The target is the archaeal addiction module toxin RelE.

Target sequence: MLNKVLETETFSHLFNTLEREEKEWIKKIIGQLQEDSNVGKPLRFKWFREKKFGGKRLYYLIYEKSGTVLLVAFGAKKEQQKIISHILQNKERYKKIVEN

Starting nanobody, numbered sequentially like the target: QLQLVETGGGLVKPGGSLRLSCVVSGFTSGVAQLAWVRQAPGKELEWVSDISVNFDVPYYADSVKGRFTISTDNAKNTLYLQMSSLKPEDTAVYYCARRIPGSENIYDYWGQGTQVTVSS

A model of the two together, with the target as the first chain:
Amino acid sequence: MLNKVLETETFSHLFNTLEREEKEWIKKIIGQLQEDSNVGKPLRFKWFREKKFGGKRLYYLIYEKSGTVLLVAFGAKKEQQKIISHILQNKERYKKIVEN
Amino acid sequence: QLQLVETGGGLVKPGGSLRLSCVVSGFTSGVAQLAWVRQAPGKELEWVSDISVNFDVPYYADSVKGRFTISTDNAKNTLYLQMSSLKPEDTAVYYCARRIPGSENIYDYWGQGTQVTVSS
């Protein structure tokens, strides 16, 4: 079954600021995530993964029970620890948004 | 304020086609997660389809898959639902709605709805 790929409000606004090539790449990755949520590299947990695009990374969360992938960030490698920390601090909030 | 206005409803015979439109105005973020939701007489609301405007990736309820197509025209701020092979069971008021980003099924803005009647 296809996964549903959703985005946070913050990610939606970020996406509109990206370069054309970055947008096209992200859309390609969405197609892969619809077919298989386990693409990309796990970060500490199976449900928290990244996928590289040059010097940047797409960050997303996997909600297997609901068949949902949530796009949460896209940013430079040097900011990775800040991005990971922020996402983990908001883990329960993201879960509530996805699952209500 | 975000406003959603549906048009294109009407009476159509079984097997026919109809295209619904939803014009979006007042939208300030430049991106909406939009859906079609319908309600048949005396029935609960039924999700039909949704799309992320950013990604142009559609999702459909099993009951309409293969018959309905959701799409957007960003230049006109318009969401479409192309309906084909219509059945009497598709008779309903069709609403355009904004899905709260990241949520699977919560809607915070609704249009007034447009009636679709499929009858011999």
């Amino acid at each position: 079954m296809l996964n549903k790929v959703l985005e946070t409000e913050t990610f939606s606004h970020l996406f509109n600021t990206l370069e054309r090539e970055e947008k096209e790449w992200i859309k390609k990755i969405i197609g892969q995530l619809q077919e298989d949520s386990n693409v990309g590299k796990p970060l500490r947990f199976k449900w928290f993964r990244e996928k590289k695009f040059g010097g940047k990374r797409l960050y997303y969360l996997i909600y297997e029970k609901s068949g949902t992938v949530l796009l949460v960030a896209f940013g430079a490698k040097k900011e990775q620890q800040k991005i990971i920390s922020h996402i983990l601090q908001n883990k329960e909030r993201y879960k509530k948004i996805v699952e209500n | 304020q975000l406003q959603l206005v549906e048009t294109g409803g009407g009476l159509v015979k079984p097997g026919g086609s109809l295209r619904l439109s939803c014009v979006v105005s007042g939208f300030t973020s430049g991106v909406a997660q939009l859906a079609w939701v319908r309600q048949a007489p005396g029935k609960e609301l039924e999700w039909v389809s949704d799309i992320s405007v950013n990604f142009d990736v559609p999702y459909y309820a099993d009951s309409v898959k293969g018959r309905f197509t959701i799409s957007t025209d960003n230049a006109k701020n318009t969401l479409y639902l192309q309906m084909s092979s219509l059945k009497p069971e598709d008779t309903a008021v069709y609403y355009c709605a904004r899905r709260i980003p990241g949520s699977e099924n919560i809607y915070d803005y609704w249009g007034q709805g447009t009636q679709v009647t499929v009858s011999s």

All structures and binding effects described here are computed predictions, and none has been measured in a lab.

## Candidate 1: V31Y

V31Y has essentially no effect on predicted binding. V31, in the binder's CDR1, makes no consistent contact with the target. Tyrosine rests against target S12 and H13 and adds a backbone hydrogen bond with S12, but these extra contacts bring no clear benefit. The starting nanobody remains the working design.

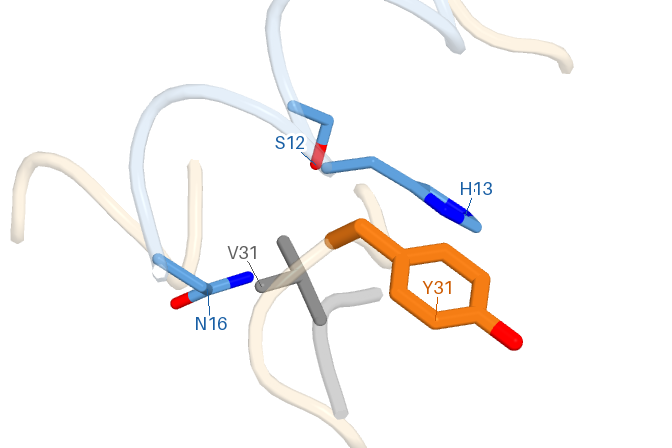
V31Y beside target S12, H13 and N16, with the old side chain in gray, the new one in orange and target residues in blue. The close-ups each come from a single predicted structure, whose polar contacts are dashed; the discussion ignores those that don't recur across predictions.

## Candidate 2: Y59T

Against the working design, Y59T is predicted to make a poorer binder. In CDR2, Y59 lies against target K4 and hydrogen-bonds to target Q34 and the backbone of V5. With threonine, the nanobody has no reliable placement on the target, probably because the short side chain cannot span those partners. Y59 stays.

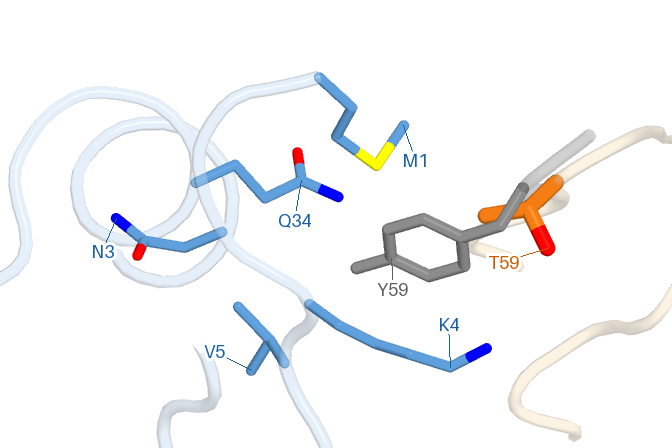
Y59T with target M1, N3, K4, V5 and Q34.

## Candidate 3: S103G

Introduced into CDR3, S103G is a setback for modelled binding. Serine only grazes target L6 and I97, yet the glycine variant yields no dependable complex. Such light contacts do not explain the loss, though glycine may make the loop too flexible. S103 is kept.

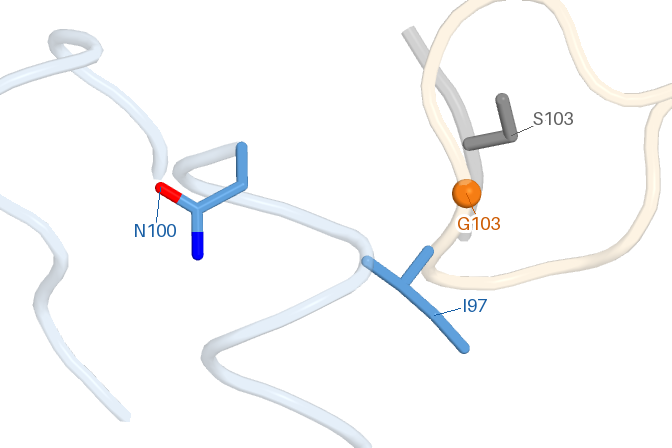
S103G near target I97 and N100.

## Candidate 4: V31E

With V31E, predicted affinity is about unaltered. Where valine had no lasting partner, glutamate leans on target H13 and hydrogen-bonds to it. It also brings its negative charge near target E9, which may cancel the gain. The edit is not carried forward.

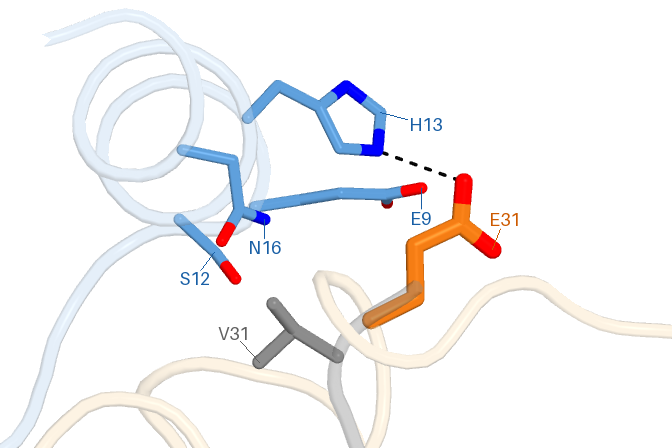
V31E with target E9, S12, H13 and N16.

## Candidate 5: F55L+G102I

As a result of F55L+G102I, computed affinity drops. F55 in CDR2 nestles among target E7, F11, F15, I30 and L71, a largely hydrophobic patch, while G102 in CDR3 makes a backbone-to-backbone hydrogen bond with target E7. The variant cannot be placed with confidence. Losing the ring, crowding the backbone contact or both could be responsible, and neither edit is kept.

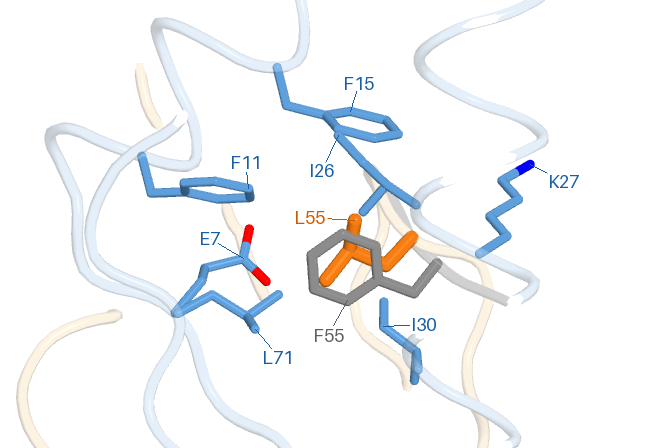
F55L among target E7, F11, F15, I26, K27, I30 and L71.

## Candidate 6: R99T

R99T weakens predicted binding. R99 in CDR3 holds a positive charge near target K4, which is also positive. Threonine removes that charge, yet leaves the bound arrangement uncertain. Arginine's long side chain may support the loop in a way that a small, polar, branched one cannot. The working design is unchanged.

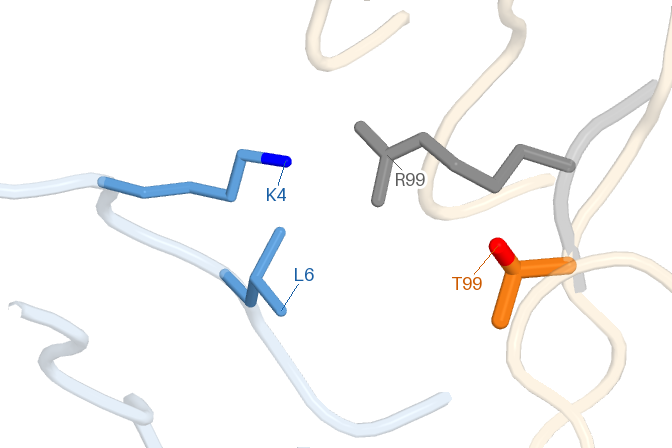
R99T beside target K4 and L6.

## Candidate 7: V57Y+G102S

Compared with the working design, V57Y+G102S is expected to give a poorer binder. V57 in CDR2 only brushes target I30 and Q34, while G102 pairs with the backbone of target E7. Both edits add bulk, but with no trustworthy model of the new complex, neither can be singled out. Both are dropped.

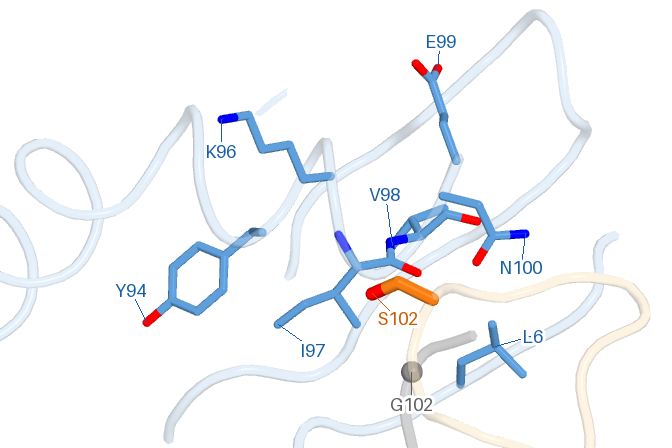
G102S laid onto the earlier design's pose, with target L6, Y94, K96, I97, V98, E99 and N100.

## Candidate 8: G30D+E104P

Introduced together, G30D+E104P is an improvement for predicted binding. In CDR1, G30 hardly reaches target N16, whereas aspartate sits against target H13 and hydrogen-bonds to it. In CDR3, E104 gives up a hydrogen bond to target T68, and proline settles against target L6 and V98.

Proline's nonpolar ring suits those neighbors and may also stiffen the loop, although the gain cannot be assigned to either edit alone. This candidate becomes the working design.

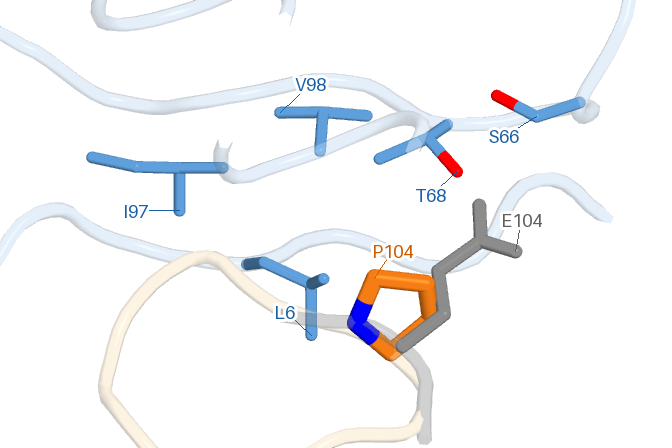
E104P with target L6, S66, T68, I97 and V98.

## Candidate 9: I106E

With I106E, predicted affinity is severely compromised. I106 in CDR3 rests against target N100, and the glutamate variant finds no convincing fit. That contact alone hardly explains so large a loss, but a charge may be costly where a hydrophobic side chain used to pack. I106 stays.

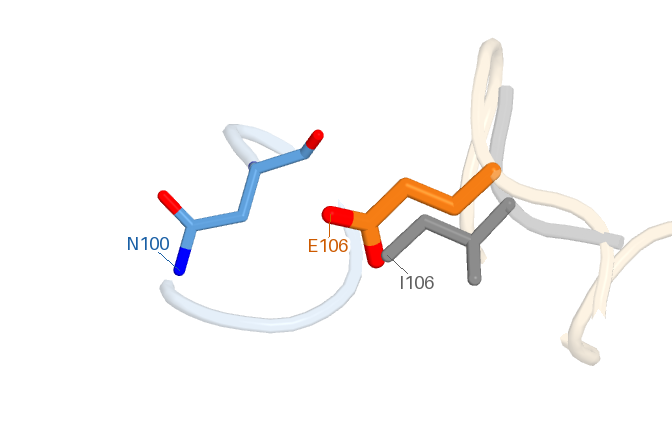
I106E beside target N100.

## Candidate 10: R99L

As a result of R99L, computed affinity rises sharply. The positive charge near target K4 disappears. Leucine itself makes no persistent target contact, while binder A32 in CDR1 now touches target E7.

Charge relief is unlikely to be the whole explanation, since threonine also removed the charge, in the starting nanobody, and fared worse. Leucine plausibly ends the repulsion while keeping enough hydrophobic bulk to support the loops. R99L joins the working design.

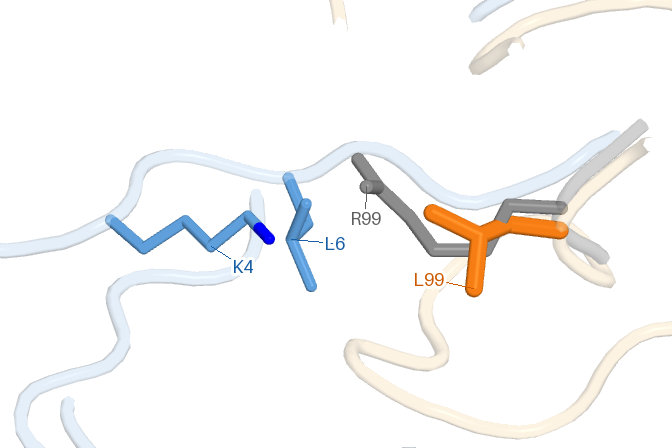
R99L beside target K4 and L6.

## Candidate 11: S29N+I106E

S29N+I106E weakens modelled binding. S29 in CDR1 skims target S12, H13 and N16, and asparagine skims only H13. Glutamate at binder position 106 still lies against target N100, so the contacts say little about the loss. I106E is the likelier cause, given its earlier result alone. Neither edit is kept.

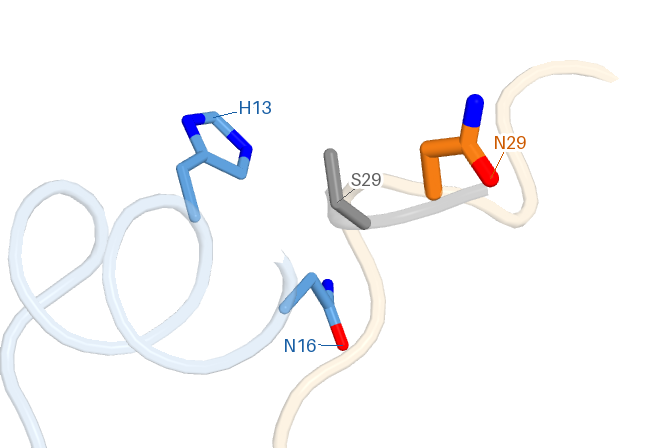
S29N near target H13 and N16.

## Candidate 12: S29Y+D30Q

Against the working design, S29Y+D30Q is predicted to leave binding about unchanged. Tyrosine loses serine's faint contacts and finds no steady replacement. Glutamine keeps the hydrogen bond to target H13, packs against that residue and removes aspartate's negative charge near target E9. This suggests that binder position 30 need not be acidic, though the two edits could be offsetting each other. S29 and D30 remain.

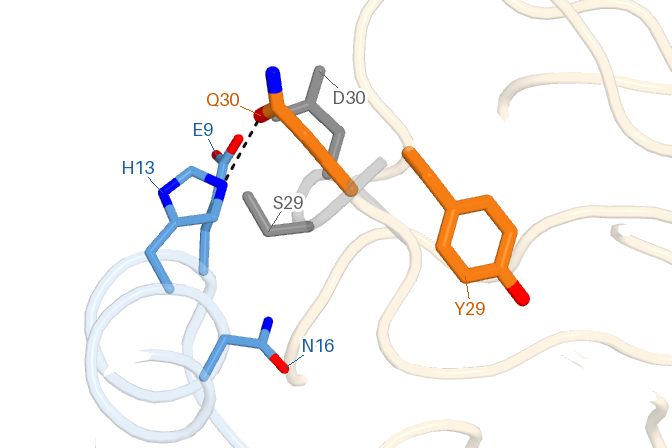
S29Y+D30Q with target E9, H13 and N16.

## Candidate 13: S29N+G102A

In this binder, S29N+G102A is a setback for predicted binding. Asparagine loses serine's light touch on the target helix around H13. Alanine preserves the backbone hydrogen bond with target E7 and adds contact with target L70. These changes offer no clear reason for the decline, and the pair is set aside.

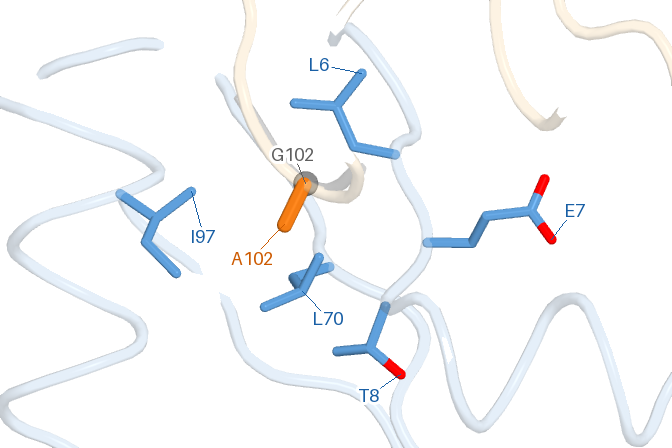
G102A with target L6, E7, T8, L70 and I97.

## Candidate 14: V31I

For V31I, expected affinity is essentially unaltered. The slightly longer isoleucine just reaches target S12, where valine had no stable contact. Tyrosine and glutamate were also neutral here, so this looks like a tolerant position at the rim of the interface. V31 stays.

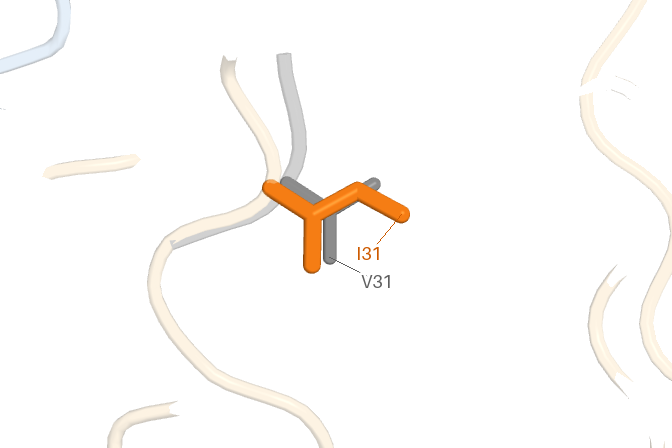
V31I, with no target residue close enough to be drawn.

## Candidate 15: F55L

As a result of F55L alone, predicted affinity falls. Leucine retains contact with target E7, F15 and I30 but no longer reaches F11 or L71. Nearby, binder N54 loses its hydrogen bond to target E7 and its contact with F15.

New contacts do form: binder S52 hydrogen-bonds to target E7, and binder N54 and V57 meet target N16 and I30, respectively. They apparently cannot make up for an aromatic ring that fills the patch more completely. F55 is retained.

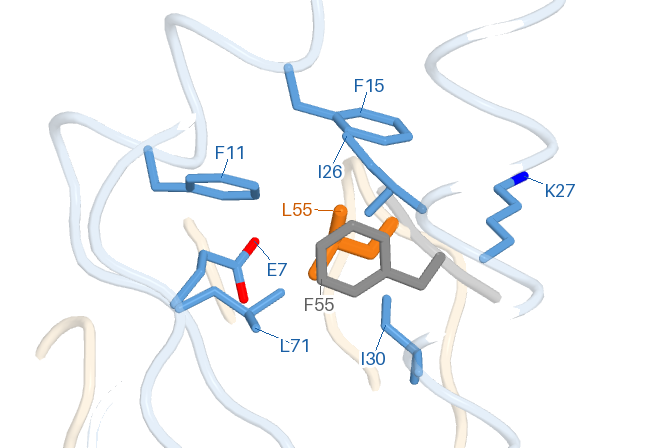
F55L among target E7, F11, F15, I26, K27, I30 and L71.

## Candidate 16: G102A

G102A on its own weakens predicted binding. The backbone hydrogen bond with target E7 survives and the added methyl group touches target L70, so lost contacts are not the explanation. Glycine may permit a backbone shape or close approach that larger residues strain. That would also fit the poorer results of the pairs carrying isoleucine, serine or alanine here. G102 stays.

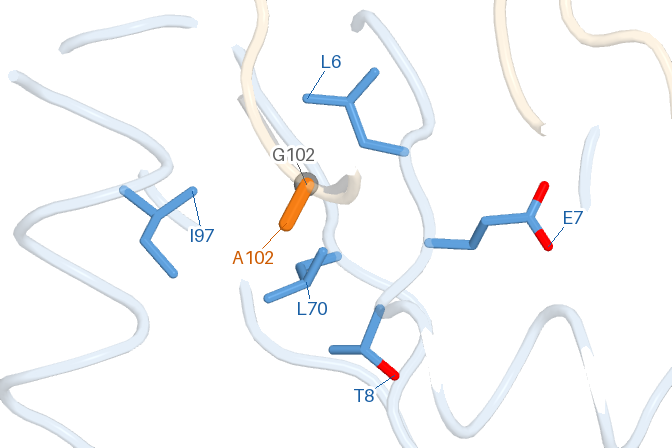
G102A beside target L6, E7, T8, L70 and I97.

## What this target wants

The best design overall is candidate 10, which carries G30D+R99L+E104P and is predicted to bind far better than the starting nanobody.

Final sequence: QLQLVETGGGLVKPGGSLRLSCVVSGFTSDVAQLAWVRQAPGKELEWVSDISVNFDVPYYADSVKGRFTISTDNAKNTLYLQMSSLKPEDTAVYYCARLIPGSPNIYDYWGQGTQVTVSS

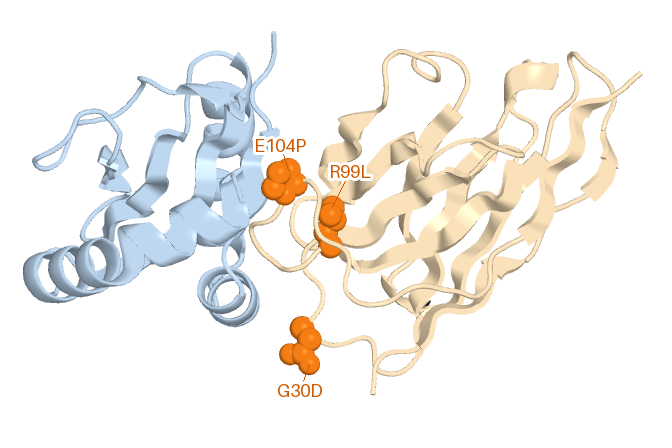
The whole final complex, with the target in pale blue, the binder in pale orange and the side chains changed by G30D+R99L+E104P as orange spheres.

In CDR2, the predictions favor aromatic side chains: F55 to fill the target's hydrophobic patch around F11, F15, I30 and L71, and Y59 to reach target K4, V5 and Q34. Binder D50 forms a salt bridge with target K4, and binder N54 hydrogen-bonds to target E7 and S12, though neither position is tested by an edit.

In CDR3, they favor leucine over arginine or threonine at 99, glycine at 102 against the backbone of target E7, serine over glycine at 103 and hydrophobic isoleucine at 106. Proline at 104, against target L6 and V98, is favored together with a hydrogen-bonding residue at CDR1 position 30, facing target H13.

The changes to avoid are shrinking the aromatic residues, adding a side chain at binder position 102 and placing glutamate at 106. A positive charge near target K4 also appears unhelpful. Edits at binder positions 29 and 31 bring no predicted gain, even when they add contacts.